The starting design is a 73-residue, four-helix minibinder that sits with its first helix and the following loop against a bacterial exported protein.

Target: MKTLLISTLTFLSLSTFAGNVDLTKSQFTWTGTKVTGEHTGELKLKSADLKFGEKNLIQSGDLVIDINSLTVTDLSGEWATKFLNHMKSDDFFNVEKFPEAKLVVKKDTGSKISGVLTIKGKSNPVEFNYKKNGNSYEGTLTFDRTKFDMIYGSGGFFKNLGDKAIHNEVNLKFKLVVKK

Starting binder: MSEEDYSLGVWLFPDSNPFRDDREGLLELVREMTPEERERFREFLLEFRRRYGNLASIRALLAAIEEVDREEQ

Predicted complex (target, then binder):
Amino acid sequence: MKTLLISTLTFLSLSTFAGNVDLTKSQFTWTGTKVTGEHTGELKLKSADLKFGEKNLIQSGDLVIDINSLTVTDLSGEWATKFLNHMKSDDFFNVEKFPEAKLVVKKDTGSKISGVLTIKGKSNPVEFNYKKNGNSYEGTLTFDRTKFDMIYGSGGFFKNLGDKAIHNEVNLKFKLVVKK
Amino acid sequence: MSEEDYSLGVWLFPDSNPFRDDREGLLELVREMTPEERERFREFLLEFRRRYGNLASIRALLAAIEEVDREEQ
Repeated sequence: MKTLLISTLTFLSLSTFAGNVDLTKSQFTWTGTKVTGEHTGELKLKSADLKFGEKNLIQSGDLVIDINSLTVTDLSGEWATKFLNHMKSDDFFNVEKFPEAKLVVKKDTGSKISGVLTIKGKSNPVEFNYKKNGNSYEGTLTFDRTKFDMIYGSGGFFKNLGDKAIHNEVNLKFKLVVKK
Repeated sequence: MSEEDYSLGVWLFPDSNPFRDDREGLLELVREMTPEERERFREFLLEFRRRYGNLASIRALLAAIEEVDREEQ
């Protein structure tokens, strides 16, 4: 019985703890650019299972983003509806088959995160900087949509135009709020 | 051009965001077209304008087509 108590104390002394991410206060803002301007909107975090180690570095875990939560904030009415339907189609996210994006954290240096991002069933390494601001982690993840098969692939006249008019880089500005 | 083409064009070229000084990008896009393709694109833009209005993006694209056509004469 005393041996179990010593083991329990050893776990407490390792400074390892599970983080508790506030899903509703955490924010993700996407920006996609095109030759005629840009569009921007939001995505919601579906789950976060992160474990934090020494100095509040992320030791392991993953973030799941709900692609069905995709919005566009600079469009309204019919324009917003058409945009969102197209982004959710096979040309981009194919949300019917791939409703989630997932980031698996591999390394956290205190200012840079390396990991594996999975979108539309394709997995690619990513690396991005962040800053802590109180209990939030803030930064920008930039990715190339074509590495995830998010290609404007509608046939006819607009196939090549869409691929050329819409830039490959997507910026995901994030604010990840940790409780406690 | 199909009705699908005009529908997809609605979100590609809205007047919801001013150009970000990407004039060279517009010229590069248009320069990759043959003269026949540019004329078909011009016809699309004019019909799009009749349906959805004289958007800033449409004006910029029409100007880019005109500029490239002059360069090639």

The binder's W11 lies among the target's F83, H86, F92, Y152 and I166, while the backbone of binder L12 hydrogen-bonds to target K34 and T36. On either side, hydrophobic binder residues cover the target's W79 and its F157, F158 and L161.

All structures and outcomes here are predictions, with no experimental measurement behind them. Each trial mutates the reference, the best design so far. Mutated residues are always the binder's, and their contact partners the target's.

## Trial 1: positions 11, 16, 19, 61

Is W11→F + S16→D + F19→P + L61→F predicted to bind more strongly or weakly than the reference? More weakly. No reliable pose emerges, so the new contacts are unknown. Phenylalanine cannot make tryptophan's side-chain hydrogen bond to H86, but the other mutations, at the interface's edge, could also be responsible.

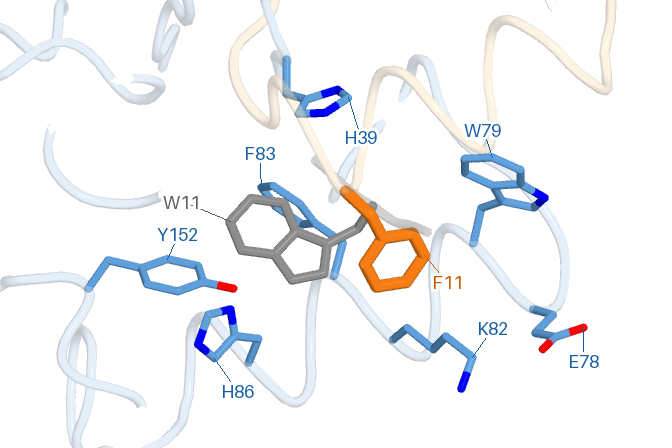
W11→F overlaid on the earlier pose near F83, H86 and Y152, with the old side chain gray, the new orange and target residues blue. Here and below, any dashes link polar atoms that lie close in one sampled model; some don't hold up in repeat predictions, and the text doesn't count them.

## Trial 2: positions 9, 12, 16, 26

What's the verdict on G9→A + L12→M + S16→M + L26→Y? Unfavourable, with weaker predicted binding and an uncertain pose. In the reference, L12 touches I166 and L26 touches V35. Longer or bulkier replacements may fit these nonpolar spots poorly.

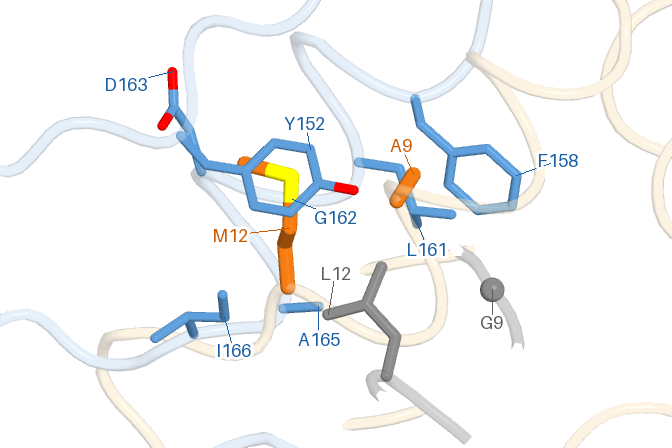
L12→M and G9→A overlaid on the earlier pose near Y152, L161 and I166.

## Trial 3: positions 21, 40

Does D21→L + R40→E gain or lose affinity? It is predicted to lose it, and the binder finds no dependable placement. D21 has no lasting contact and R40 only grazes F157, so the contacts leave this unexplained.

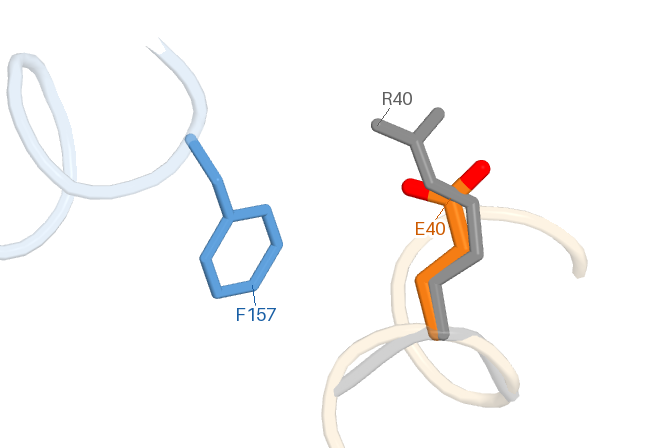
R40→E overlaid on the earlier pose beside F157.

## Trial 4: positions 4, 10, 26, 55

Would E4→K + V10→I + L26→Q + L55→G bind less well? Yes, by prediction, and its pose is unresolved. Glycine removes the side chain that meets W79, and glutamine makes V35's partner polar. Either could cost hydrophobic contact.

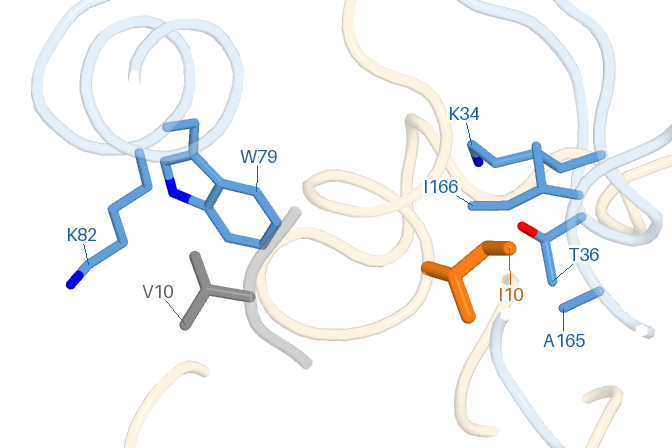
V10→I overlaid on the earlier pose near W79 and K82.

## Trial 5: positions 5, 41, 44, 57

Is D5→A + F41→L + F44→M + S57→D a stronger or weaker binder? Weaker, as modelled, without a trustworthy pose. F41 and F44 in helix 3 cover F157, F158 and L161, and losing both rings plausibly loosens that patch.

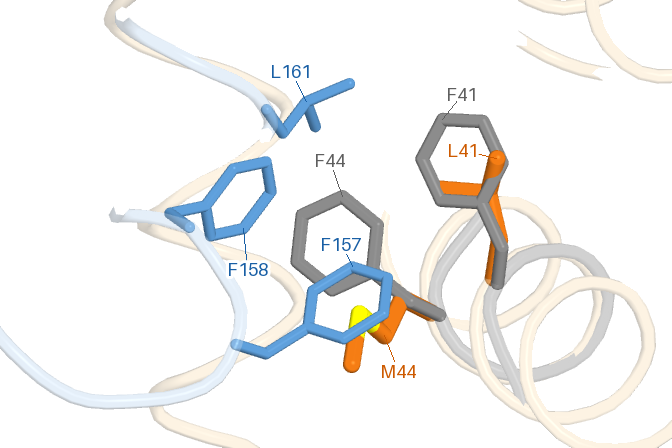
F41→L and F44→M overlaid on the earlier pose near F157, F158 and L161.

## Trial 6: positions 12, 55

How does L12→Y + L55→F fare? Unfavourably: predicted binding weakens and the placement is doubtful. Both leucines become aromatic, and the rings may crowd I166 and W79 respectively.

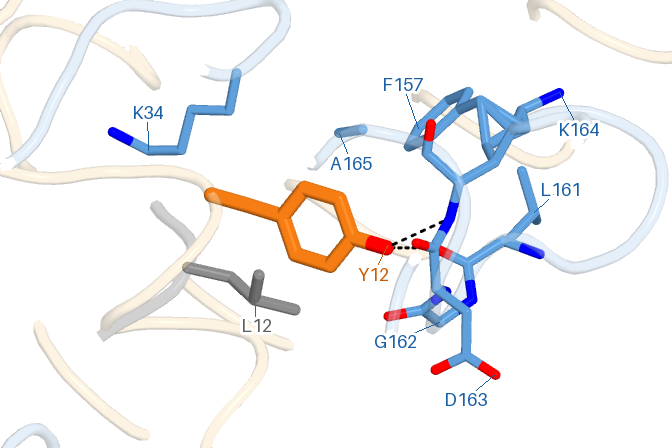
L12→Y with K34, L161 and A165.

## Trial 7: positions 4, 7, 12, 48

Is affinity gained or lost with E4→I + S7→E + L12→Y + F48→S? Lost, in the prediction, with no settled pose. Tyrosine again replaces L12, and serine is probably too small and polar to cover W79 as F48 does.

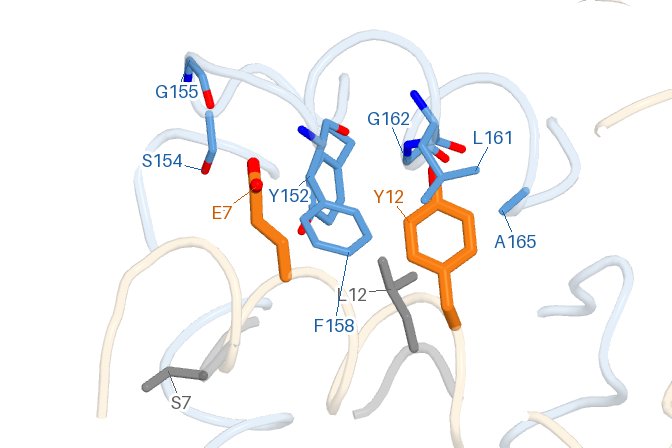
L12→Y and S7→E overlaid on the earlier pose near Y152, F158 and L161.

## Trial 8: positions 8, 29, 37, 55

Would L8→M + L29→M + E37→Q + L55→H bind less well than the reference? No, it is expected to bind about as well. M8 reaches Y152, F158, L161 and G162, M29 adds A165, Q37 rests against F157, and D22 gains a backbone hydrogen bond to V35. However, H55 only brushes W79, and L12 loses its bond to K34. Gains and losses may cancel, and the starting design remains the reference.

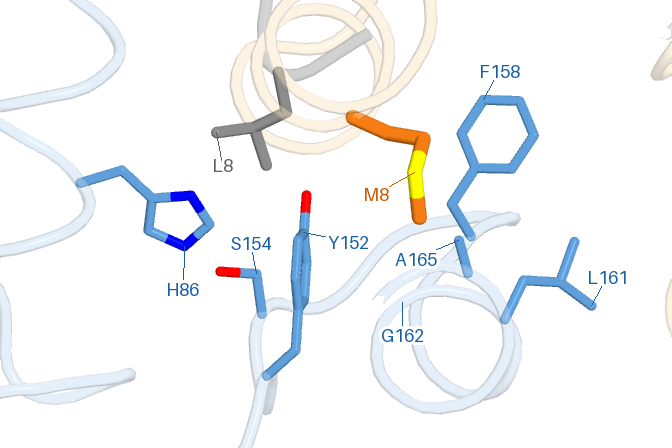
L8→M with Y152, F158, L161 and G162.

## Trial 9: positions 16, 37, 40, 44

Is S16→D + E37→D + R40→K + F44→H stronger or weaker? Its predicted binding is weaker and its pose uncertain. D16 could be repelled by nearby D74, and histidine offers F158 a more polar partner than F44 does.

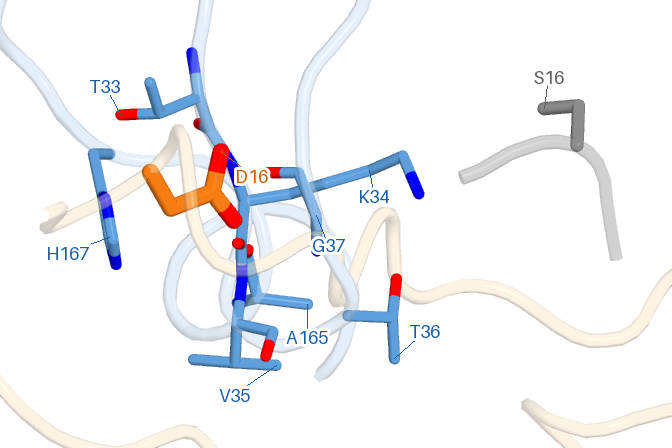
S16→D overlaid on the earlier pose near K34, V35 and T36.

## Trial 10: positions 5, 21

What's the verdict on D5→Q + D21→L? Unfavourable, with weaker computed binding and no clear placement. D5 lies against F158, while D21 has no regular partner. Both lose a negative charge, but the contacts suggest no clear cause.

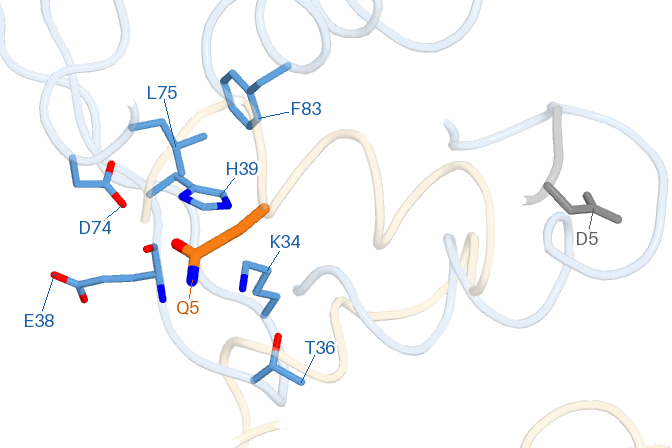
D5→Q overlaid on the earlier pose, with K34, E38 and H39.

## Trial 11: positions 12, 19

Does L12→W + F19→Y gain or lose affinity? The prediction is a loss, with the pose unresolved. F19 is marginal, just skimming T36, so the likelier culprit is a bulky tryptophan where L12 holds the binder close to K34 and T36.

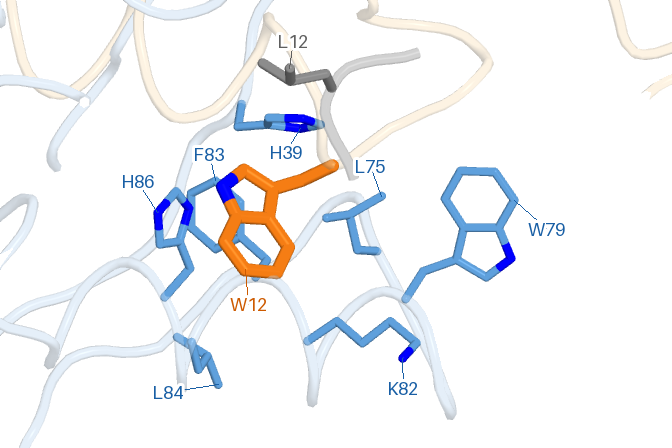
L12→W overlaid on the earlier pose near H39, W79 and F83.

## Trial 12: positions 14, 18, 26, 44

Would P14→S + P18→L + L26→F + F44→M bind less well? Yes, according to the model, which cannot place it reliably. P14 nestles against H39, L75 and W79. Removing both prolines may slacken the loop, while the contacts with V35 and F158 are altered too.

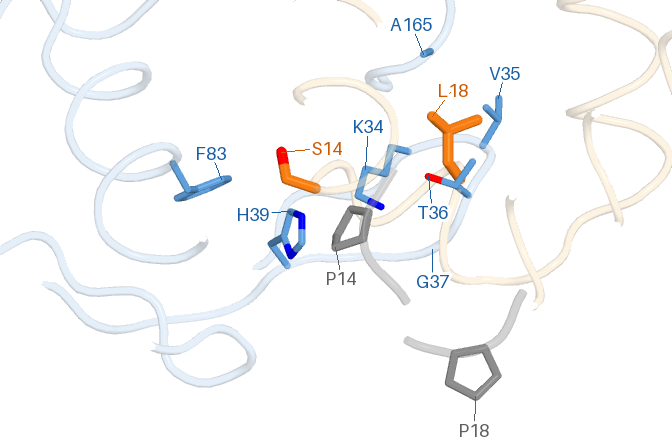
P14→S and P18→L overlaid on the earlier pose near K34, T36 and H39.

## Trial 13: positions 29, 48

Is L29→Y + F48→D the stronger or the weaker binder? It is predicted to be weaker, with no firm pose. Aspartate puts a charge where F48 meets W79, and tyrosine may be too large beside L161 and K164.

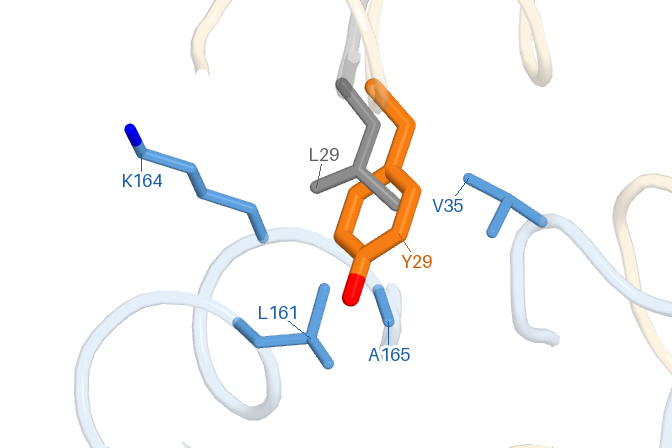
L29→Y overlaid on the earlier pose near L161, K164 and A165.

## Trial 14: positions 22, 40

How does D22→F + R40→Y turn out? Unfavourably: expected binding weakens and the pose is doubtful. D22 only skims V35 and H167, as R40 does F157, so these light contacts explain little.

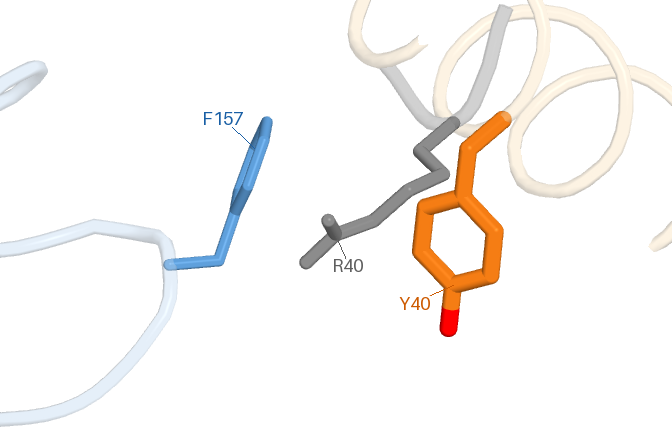
R40→Y overlaid on the earlier pose beside F157.

## Trial 15: positions 7, 13, 21, 52

Does S7→L + F13→L + D21→L + Y52→F gain or lose affinity? It makes a large predicted gain. Positions 7 and 52 previously lacked stable contacts. Now L7 lies against K82 and H86, and F52 against W79, both plausibly burying nonpolar surface. L13 gives up phenylalanine's contacts with T36 and L161 and only grazes K34, while L21 brushes V35. Elsewhere, Y6 meets E78 and D22 forms a backbone hydrogen bond with V35.

No single mutation can take the credit, and D21→L also appears in the weaker variants of trials 3 and 10. All four carry forward into the new reference.

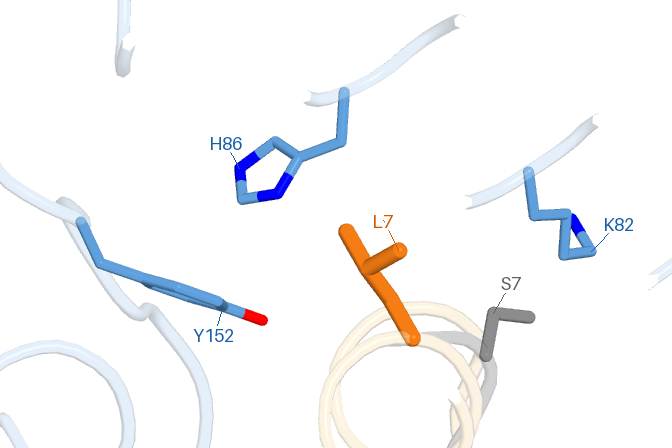
S7→L with K82, H86 and Y152.

## Trial 16: positions 11, 61

Would W11→M + L61→Y bind less well than this reference? No, it is predicted to bind better. M11 keeps F83, H86, Y152 and the backbone bond to K34, but loses H39, M87, F92, I166 and the hydrogen bond to H86. In helix 4, Y61 spans V35 and T36, where leucine reached only T36. L12 also takes over from L8 against L161.

Tyrosine's wider coverage or methionine's flexibility may outweigh the lost contacts, though neither is tested alone. Both join the reference.

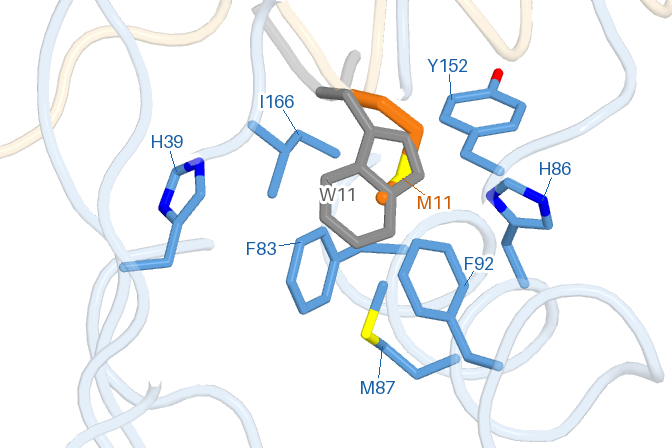
W11→M with F83, H86, F92 and Y152.

## Trial 17: positions 6, 12, 16, 17

Is Y6→D + L12→K + S16→D + N17→L stronger or weaker? Far weaker in predicted binding, and it adopts a different pose. K12 loses leucine's L161 contact and backbone bonds to K34 and T36. The loop's hydrogen bonds to E38 and D74 disappear, L17 bonds through its backbone to Y152, and D6 leaves K82. Placing charges at a nonpolar contact and beside acidic residues probably undermines the original fit.

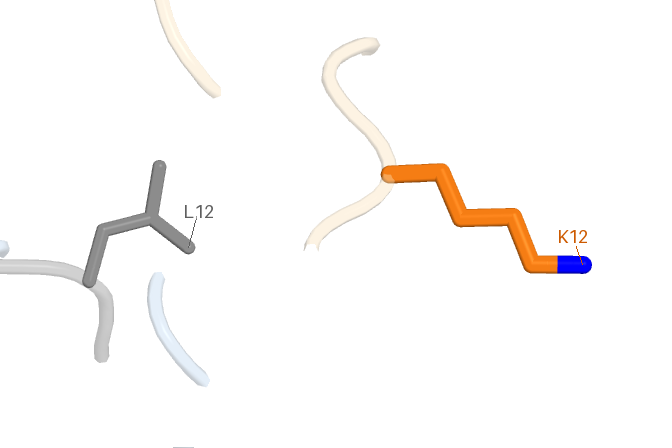
L12→K, with the old binder laid onto the new pose and no target residue near enough to draw.

## Trial 18: positions 11, 40

What's the verdict on M11→W + R40→E? Strongly unfavourable, with much weaker predicted binding. Tryptophan regains M87, F92, I166 and the H86 hydrogen bond. E40 keeps F157 but loses F158, and arginine, long and positive, probably suits those aromatic rings better. The two effects are not separated, but restoring contacts at position 11 does not rescue the design.

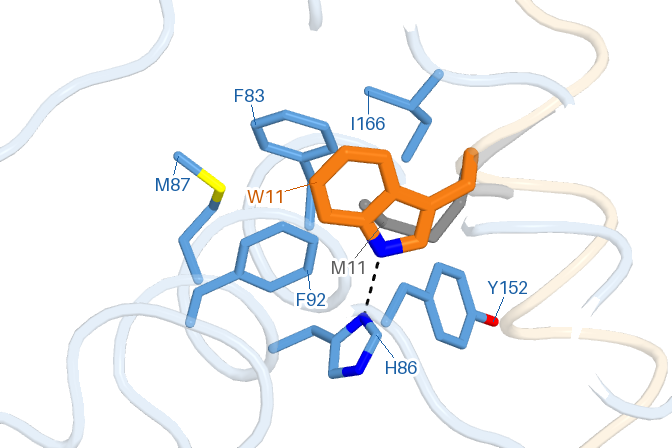
M11→W with F83, H86, M87, F92, Y152 and I166.

## What this target wants

The best design comes from trial 16 and carries S7→L + W11→M + F13→L + D21→L + Y52→F + L61→Y. It has a confidently modelled interface and is predicted to bind far better than the start.

Final binder: MSEEDYLLGVMLLPDSNPFRLDREGLLELVREMTPEERERFREFLLEFRRRFGNLASIRAYLAAIEEVDREEQ

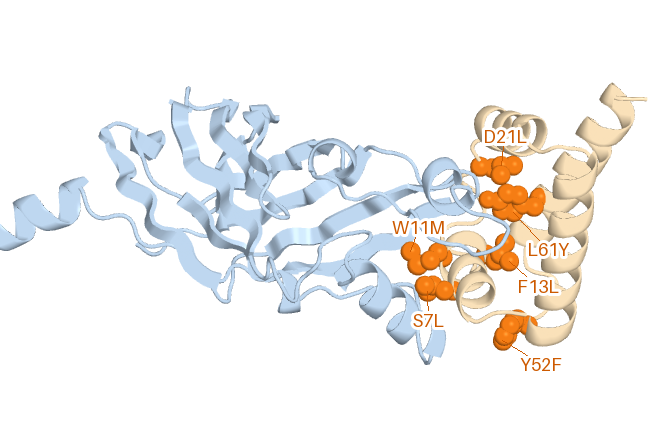
The whole final complex, with the target pale blue, the binder pale orange and side chains that differ from the start as orange spheres.

The predictions favor nonpolar side chains along helix 1: L7 against the target's K82 and H86, methionine or tryptophan at 11 among F83, H86 and Y152, and L12 against L161, its backbone bonded to K34 and T36. They also favor covering the flanking patches. The binder's V10, P14, F48, F52 and L55 surround W79, its R40, F41 and F44 cover F157 and F158, and its L26 and Y61 meet V35.

Polar residues suit the loop, where binder S16, N17 and R20 engage target D74 and E38, and D22 bonds to V35 and H167.

The predictions argue against replacing L12 or R40, putting aspartate at 16, or giving up the phenylalanines at 44 and 48. Every trial changes several residues together, so these preferences remain inferences.